A nanobody against a transposon-transfer assisting protein

The target was a transposon-transfer assisting protein from Bacillota, or possibly one domain of it. The site was a largely helical surface combining hydrophobic side chains with polar and acidic ones.

Target sequence: MMEFTHDEKILILIYQTGTRKDLIETLEQMKAQLDYDETELKEMSESLLLKLNRMSDKEFDGLCFYPDI

Starting nanobody, 125 residues: QVQLVESGGGLVQTGGSLRLSCAASGRTALIALVGWFRQAPGKEREFVSSIYWVPDNTFYANSVKGRFTISRDNAKNTVYLQMNSLKAEDTAVYYCAAQTVRRILSGGPDEYDYWGQGTQVTVSS

Modelled complex:
């Protein structure tokens, strides 16, 4: 079972689109727009992306972060 | 950097309609939430409506529910505020504002990171 930090759960909710692949793509786009010195958000995004890439689509579709932010 | 530019304001009679636009440019992938605010002369700026940039969640001040509709077109990096059944008390300068991902993650005050210059809406009888 993959565990997410509180901040990672917020990132998922902010960028959720429906599928694991779409979420990964949206997070990569956001990460690409970070300034060089925004290291905390970059590291958090990379940590989340690693977890998303290691999980299956079935595992992702079973996630529930209710209630929202 | 994110820049926000409002347009669509003007003079309209009571009961009329206007659609405001808020065009975003720059690092728009960092935008998490866009809101509309308004400020009448001598009053504090007040919240009108907001929409999340990616998920389809909206919120409205009680004074505008049922009359105003917020929407977005992310292909154009633009948020809209459709204002129907306008009343004299809707007269104000309307501002769009954006919260970044970092602002939401910080859990700090409900502050917005970027603001437009505003567009005047005047409702006359």
């Amino acid at each position: 079972m993959m565990e997410f930090t509180h901040d990672e759960k917020i990132l998922i909710l902010i960028y959720q689109t429906g599928t694991r692949k779409d979420l990964i793509e949206t997070l990569e786009q956001m990460k690409a727009q970070l300034d060089y010195d925004e290291t905390e958000l970059k590291e958090m995004s990379e940590s989340l992306l690693l977890k998303l890439n290691r999980m299956s689509d079935k595992e992702f579709d079973g996630l529930c972060f209710y209630p929202d932010i | 950097q994110v820049q926000l530019v409002e347009s669509g304001g003007g003079l309209v009679q009571t009961g009329g309609s206007l659609r405001l636009s808020c065009a975003a440019s720059g690092r728009t992938a960092l935008i998490a939430l866009v809101g509309w605010f308004r400020q009448a002369p001598g009053k504090e700026r007040e919240f009108v409506s907001s929409i999340y940039w990616v998920p389809d969640n909206t919120f409205y001040a009680n004074s505008v529910k049922g009359r105003f509709t917020i929407s977005r077109d992310n292909a154009k990096n633009t948020v809209y505020l459709q204002m129907n059944s306008l009343k004299a008390e809707d007269t104000a300068v309307y501002y769009c504002a954006a919260q970044t991902v970092r602002r939401i993650l910080s859990g700090g005050p409900d502050e917005y990171d970027y603001w437009g210059q505003g567009t005047q809406v005047t409702v006359s009888s």

Residues are numbered sequentially along each chain, not by an antibody scheme. Initially, the binder's CDR1 loop lay around target M30 and Q33, CDR2 met I14 and Y15, and CDR3 covered I10, I14, L41 and M44 between the acids D7 and E38. All structures, and the effect of every sequence change, were computed predictions rather than measurements.

1. The mutation R102->H replaced a CDR3 arginine that formed a salt bridge with target E38. The variant ranked better and became the reference, the design on which subsequent mutations were made and judged. Histidine hydrogen-bonded to E38 and packed against both E38 and L41, so added packing probably outweighed the lost ion pair.

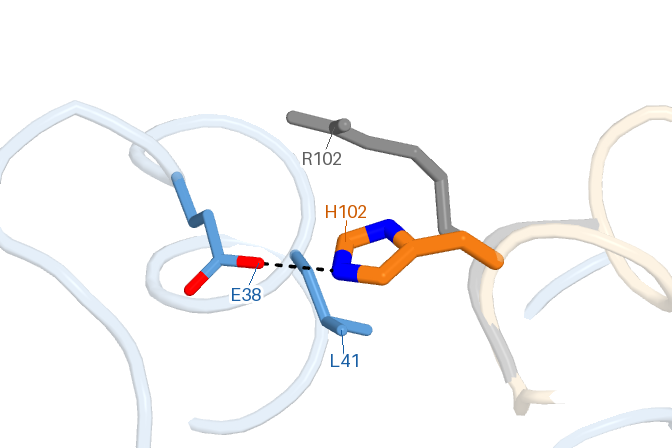
R102->H beside target E38 and L41, with the old side chain gray, the new one orange and target residues blue. The close-ups each come from a single predicted structure, whose polar contacts are dashed; the text follows the consensus of the predictions, so the two can differ.

2. In CDR1, R27->T removed an arginine that paired with target D35 and E38, lay against Q33 and hydrogen-bonded to its backbone. Predicted binding was worse. Threonine kept only the packing on Q33, presumably lacking the reach and charge to engage the acids.

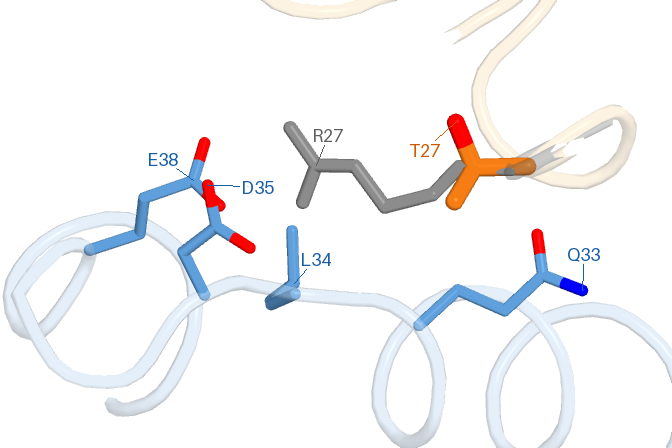
R27->T with target Q33, D35 and E38.

3. A32->Y in CDR1 and V101->F in CDR3 changed two residues that rested on target I14. This variant ranked far worse, and no reliable placement on the target emerged. Aromatic rings may have overcrowded a close fit, although neither was tested alone.

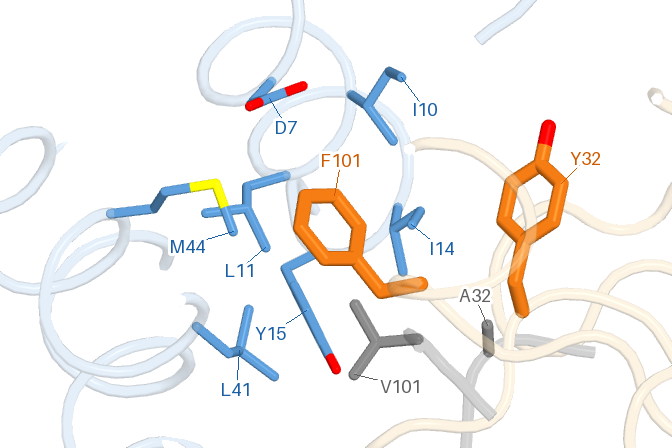
V101->F and A32->Y near target I14, Y15 and L41.

4. L30->N and L105->V replaced a CDR1 leucine touching target M30 and a CDR3 leucine touching D7, I10 and M44. The pair was predicted to bind far worse, with an uncertain binding geometry. Making one side chain polar and shortening the other plausibly weakened two separate hydrophobic contacts.

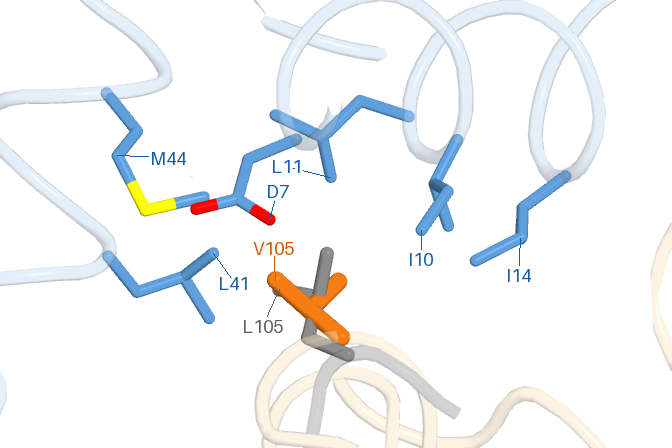
L105->V with target D7, I10 and M44.

5. G26->Y and R27->Y substituted a glycine that grazed target Q33 and the arginine that bridged to D35 and E38. The result ranked worse. Y26 found no lasting partner, Y27 only brushed Q33, and binder H102 lost its packing on E38. As in variant 2, the missing salt bridges were a likely cause.

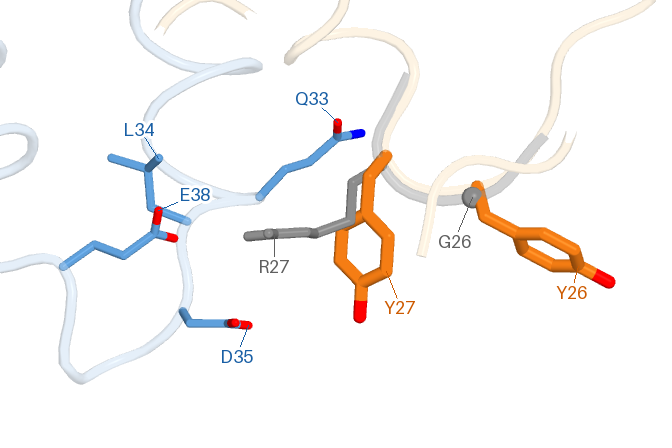
R27->Y and G26->Y beside target Q33, D35 and E38.

6. I104->L exchanged a CDR3 residue lying on target I14 for its isomer. It ranked worse than the reference. Leucine still touched I14, so the contacts did not explain the difference.

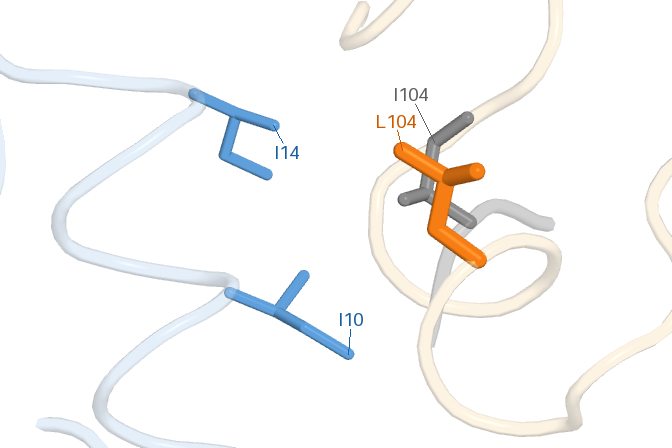
I104->L with target I10 and I14.

7. A29->M was combined with Y52->F. The alanine had packed on target M30 and Q33, with its backbone hydrogen-bonded to Y15 and Q33, while the CDR2 tyrosine had no stable contact. Predicted binding was better, and both mutations entered the reference. Methionine preserved the alanine's interactions and also reached target Q29, whereas F52 stayed clear of the target. The extra packing offered a plausible reason, but an indirect contribution from F52 could not be excluded.

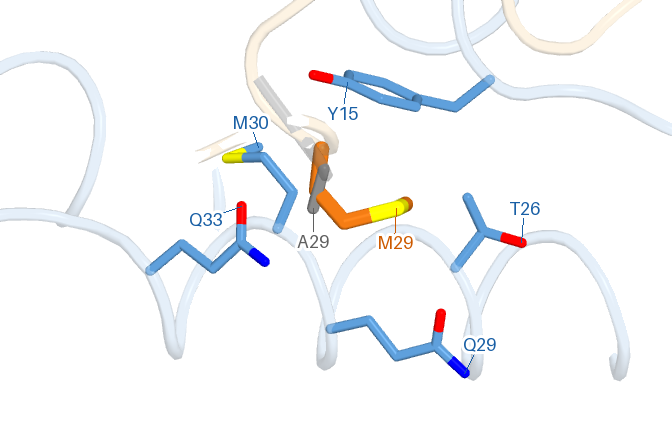
A29->M among target Y15, Q29, M30 and Q33.

8. In CDR2, V54->A shortened a residue touching target Y15 and T26, and N57->D altered one without a steady partner. The ranking was essentially unchanged, and the reference was kept. A54 retained Y15 while binder M29 took up contact with T26, perhaps offsetting the loss.

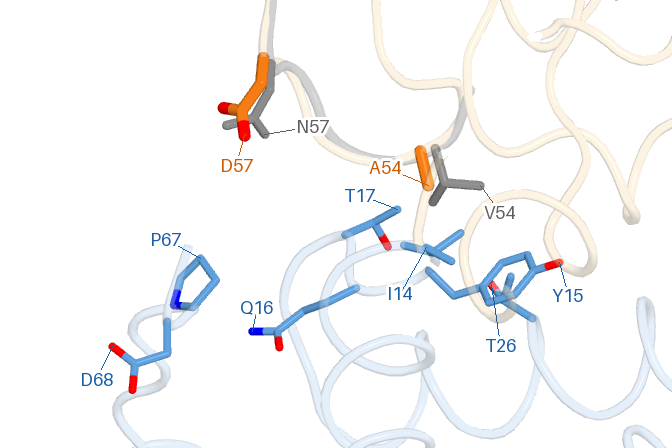
V54->A and N57->D near target Y15, T17 and T26.

9. R27->E reversed the charge facing target D35 and E38, and A32->L enlarged the residue on I14. Together they ranked far worse, leaving no dependable model of the complex. Repulsion from the acids, crowding at I14 or both could have been responsible.

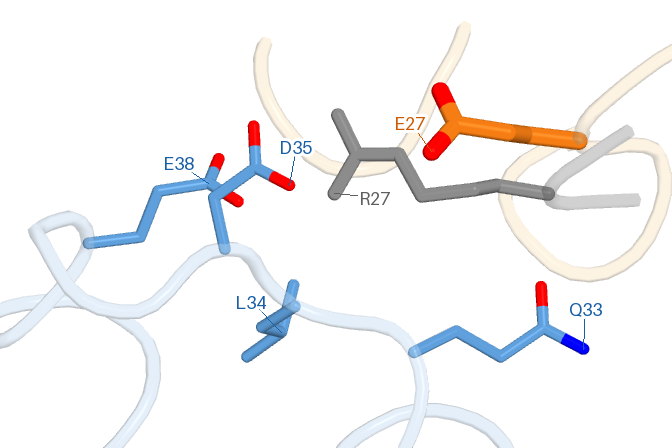
R27->E with target Q33, D35 and E38.

10. P55->Y replaced a CDR2 proline resting on target I14, and Q99->L a CDR3 glutamine with no persistent contact. Predicted to bind better, this variant became the reference. Y55 hydrogen-bonded to the target's L13 backbone and to Q16, on which it also packed. Binder F52 now reached I14 and V54 reached T17, while L99 remained out of steady contact. The broader CDR2 footprint may have helped, as may an effect of L99 within the nanobody.

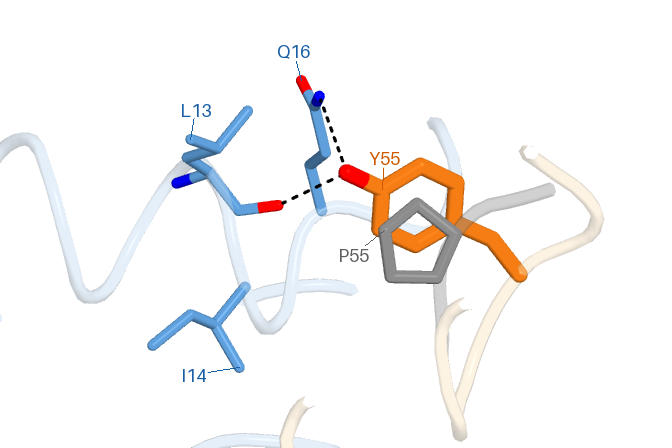
P55->Y beside target L13, I14 and Q16.

11. L105->F changed the leucine lying against target D7, I10 and M44. The variant ranked about level with the reference and was not retained. Phenylalanine added target L11 and L41 to those contacts, and binder L30 gained L34, but the wider contact brought no evident advantage in this background.

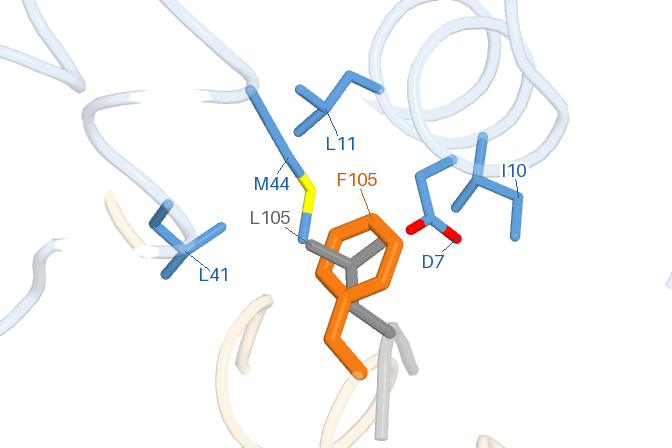
L105->F among target D7, I10, L11, L41 and M44.

12. G26->A and L30->Y altered the glycine skimming target Q33 and the leucine on M30. Predicted binding was far worse. Y30 hydrogen-bonded to E38 and the Q33 backbone and packed on Q33, L34 and E38, but it left M30, and binder R27 lost its salt bridge to E38. A26 had no stable contact. The tyrosine seemed to trade valuable interactions for poorer ones, though losing glycine's flexibility may also have mattered.

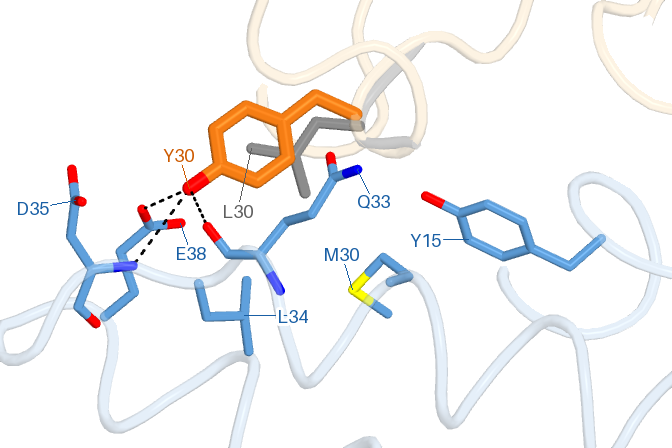
L30->Y with target M30, Q33, L34 and E38.

13. H102->L replaced the histidine that hydrogen-bonded to target E38 and packed on E38 and L41. The ranking hardly moved, so the reference stood. Leucine kept both packing contacts, suggesting that the hydrogen bond was dispensable. Elsewhere, binder Y55 and I104 stopped packing on target Q16 and I14, respectively.

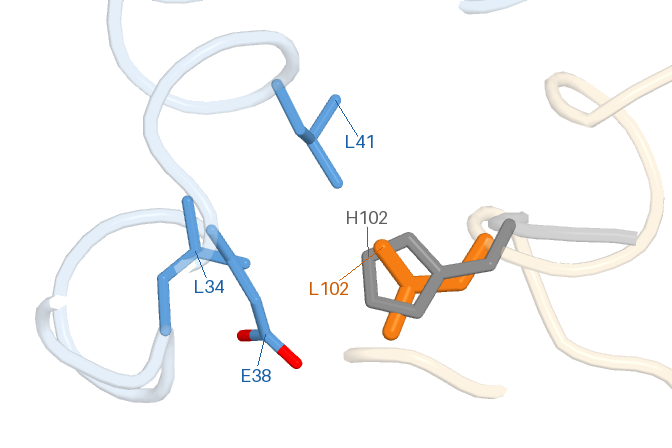
H102->L near target L34, E38 and L41.

14. R27->Q neutralized the partner of target D35 and E38, while L105->W enlarged the residue on D7, I10 and M44. The combination ranked far worse. Q27 hydrogen-bonded to D35 and the Q33 backbone but made no salt bridge. W105 covered the same residues as phenylalanine had and hydrogen-bonded to D7, and binder L30 gained L34. The lost charge probably contributed, and the indole may also have been too bulky.

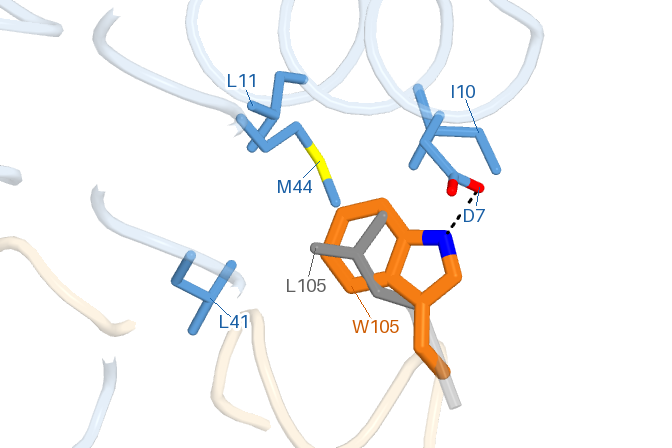
L105->W among target D7, I10, L11, L41 and M44.

15. Y55->P removed the tyrosine bonded to target L13 and Q16, and H102->L the histidine on E38 and L41. Predicted binding was about the same, and neither mutation was adopted. P55 returned to I14 and L102 packed on E38 and L41, while binder F52 and I104 lost I14 and V54 lost T17. Since H102->L alone had been neutral, the tyrosine appeared dispensable here, which cautioned against crediting it alone for variant 10.

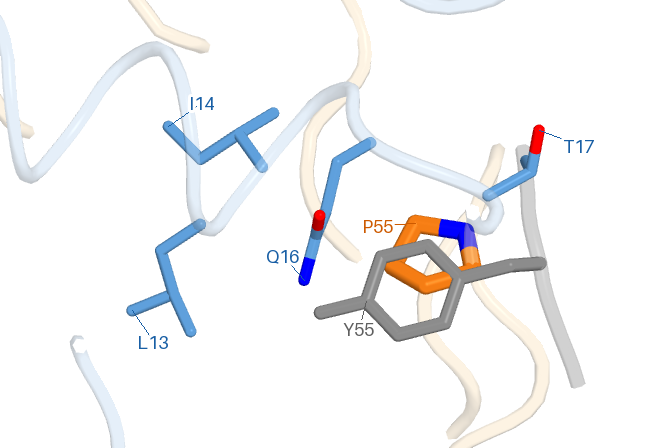
Y55->P with target L13, I14, Q16 and T17.

16. H102->L and L105->F were applied together, replacing the histidine on target E38 and L41 and the leucine on D7, I10 and M44. The pair ranked better and became the reference, although each had been neutral alone. F105 spanned D7, I10, L11, L41 and M44, while L102 touched only E38. Binder L30 gained L34, and I104 lost I14. Contact with L41 thus passed from position 102 to 105, suggesting that leucine accommodated the nearby phenyl ring better than histidine did.

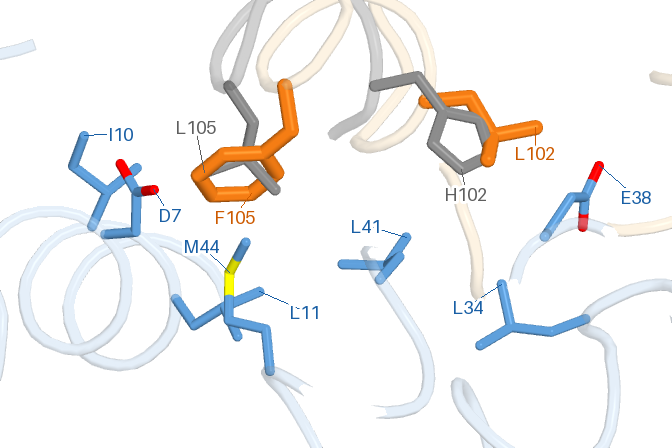
L105->F and H102->L with target I10, L11, E38, L41 and M44.

17. I31->N changed a CDR1 residue in marginal contact with target Y15, and L102->V shortened the residue on E38. The variant was predicted to bind far worse and could not be positioned with confidence. I31 may have supported the shape of its loop, or valine may have fitted poorly at 102.

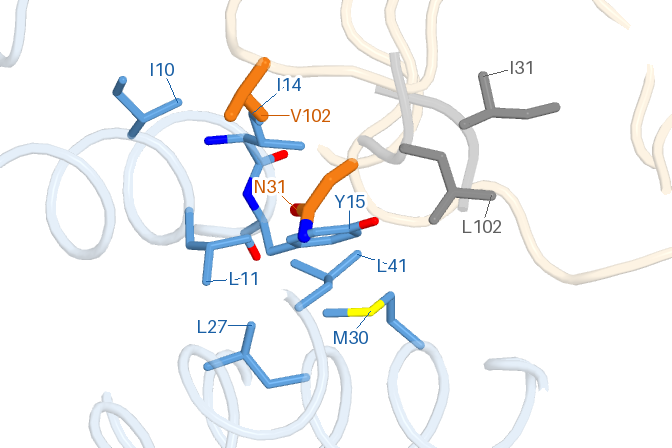
L102->V and I31->N, laid onto the earlier design's pose, near target Y15, M30 and L41.

18. I31->R and A32->G replaced the isoleucine grazing target Y15 and the alanine on I14. The ranking was far worse, with no well-defined complex. A charge in hydrophobic surroundings, or a looser loop lacking the alanine methyl group, could have disturbed CDR1.

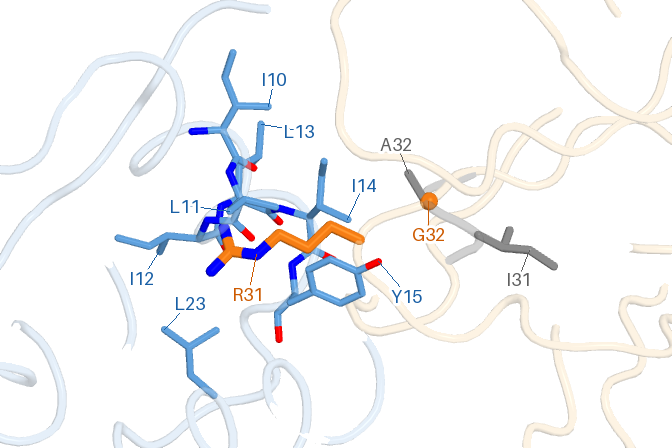
I31->R and A32->G, laid onto the earlier design's pose, near target I14 and Y15.

19. L102->Y altered the leucine on target E38, and F105->D the ring covering D7, I10, L11, L41 and M44. This variant ranked far worse. Y102 hydrogen-bonded to E38 and packed on E38 and L41, much as histidine had, but D105 lost the ring's packing and sat near target D7 and E40. Binder I104 gained D7 and I10, and L30 lost L34. Exchanging hydrophobic contact for like-charge repulsion at 105 was the likelier cause.

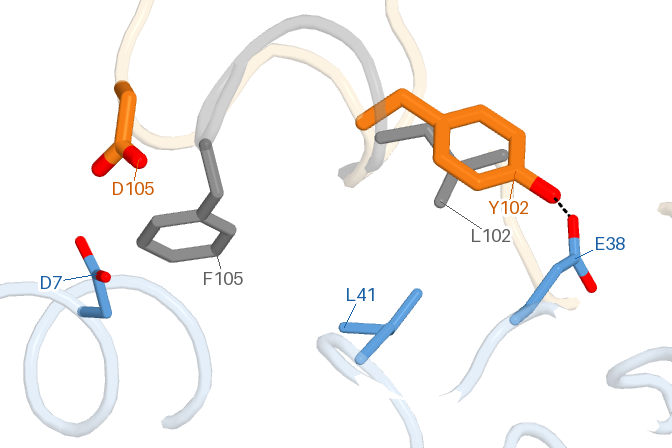
F105->D and L102->Y with target D7, E38 and L41, the old binder laid onto the new pose.

The best design was variant 16, which differed from the start by A29->M, Y52->F, P55->Y, Q99->L, R102->L and L105->F. It ranked far better than the starting nanobody, and its interface was predicted with confidence.

Final sequence: QVQLVESGGGLVQTGGSLRLSCAASGRTMLIALVGWFRQAPGKEREFVSSIFWVYDNTFYANSVKGRFTISRDNAKNTVYLQMNSLKAEDTAVYYCAALTVLRIFSGGPDEYDYWGQGTQVTVSS

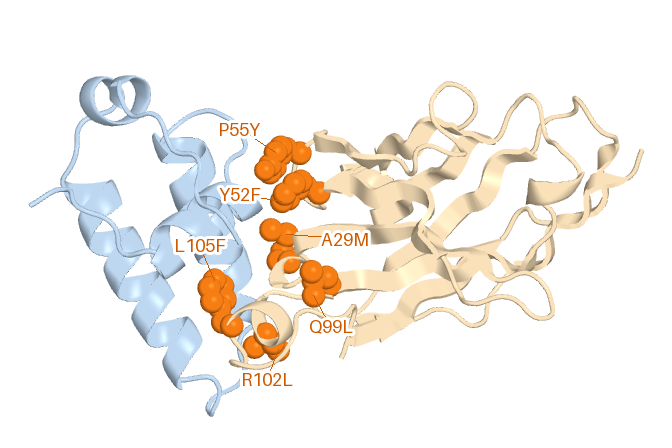
The whole final complex, with the target pale blue, the binder pale orange and side chains that differ from the start as orange spheres.

Overall, the predictions favored a binder that covered the target's helices with hydrophobic side chains and presented arginine at 27 to target D35 and E38. The rest of CDR1 supplied backbone hydrogen bonds to target Y15 and Q33, with binder M29 and L30 packed around target M30. Small nonpolar residues at binder 32 and 101 suited target I14. CDR2 extended the interface through F52, V54 and Y55, though it tolerated changes at 54 and 55. In CDR3, the preferred arrangement was leucine at 102 together with phenylalanine at 105, whose ring covered target I10, L11, L41 and M44.

The predictions disfavored leucine at binder 104 and every variant that gave up R27. They also went against variants with bulky residues at 32 or 101, polar replacements at 30 or 31, or valine, tryptophan or aspartate at 105, although these were tested only alongside a second mutation. New hydrogen bonds did not rescue variants that had lost the R27 salt bridges or the hydrophobic packing at 105.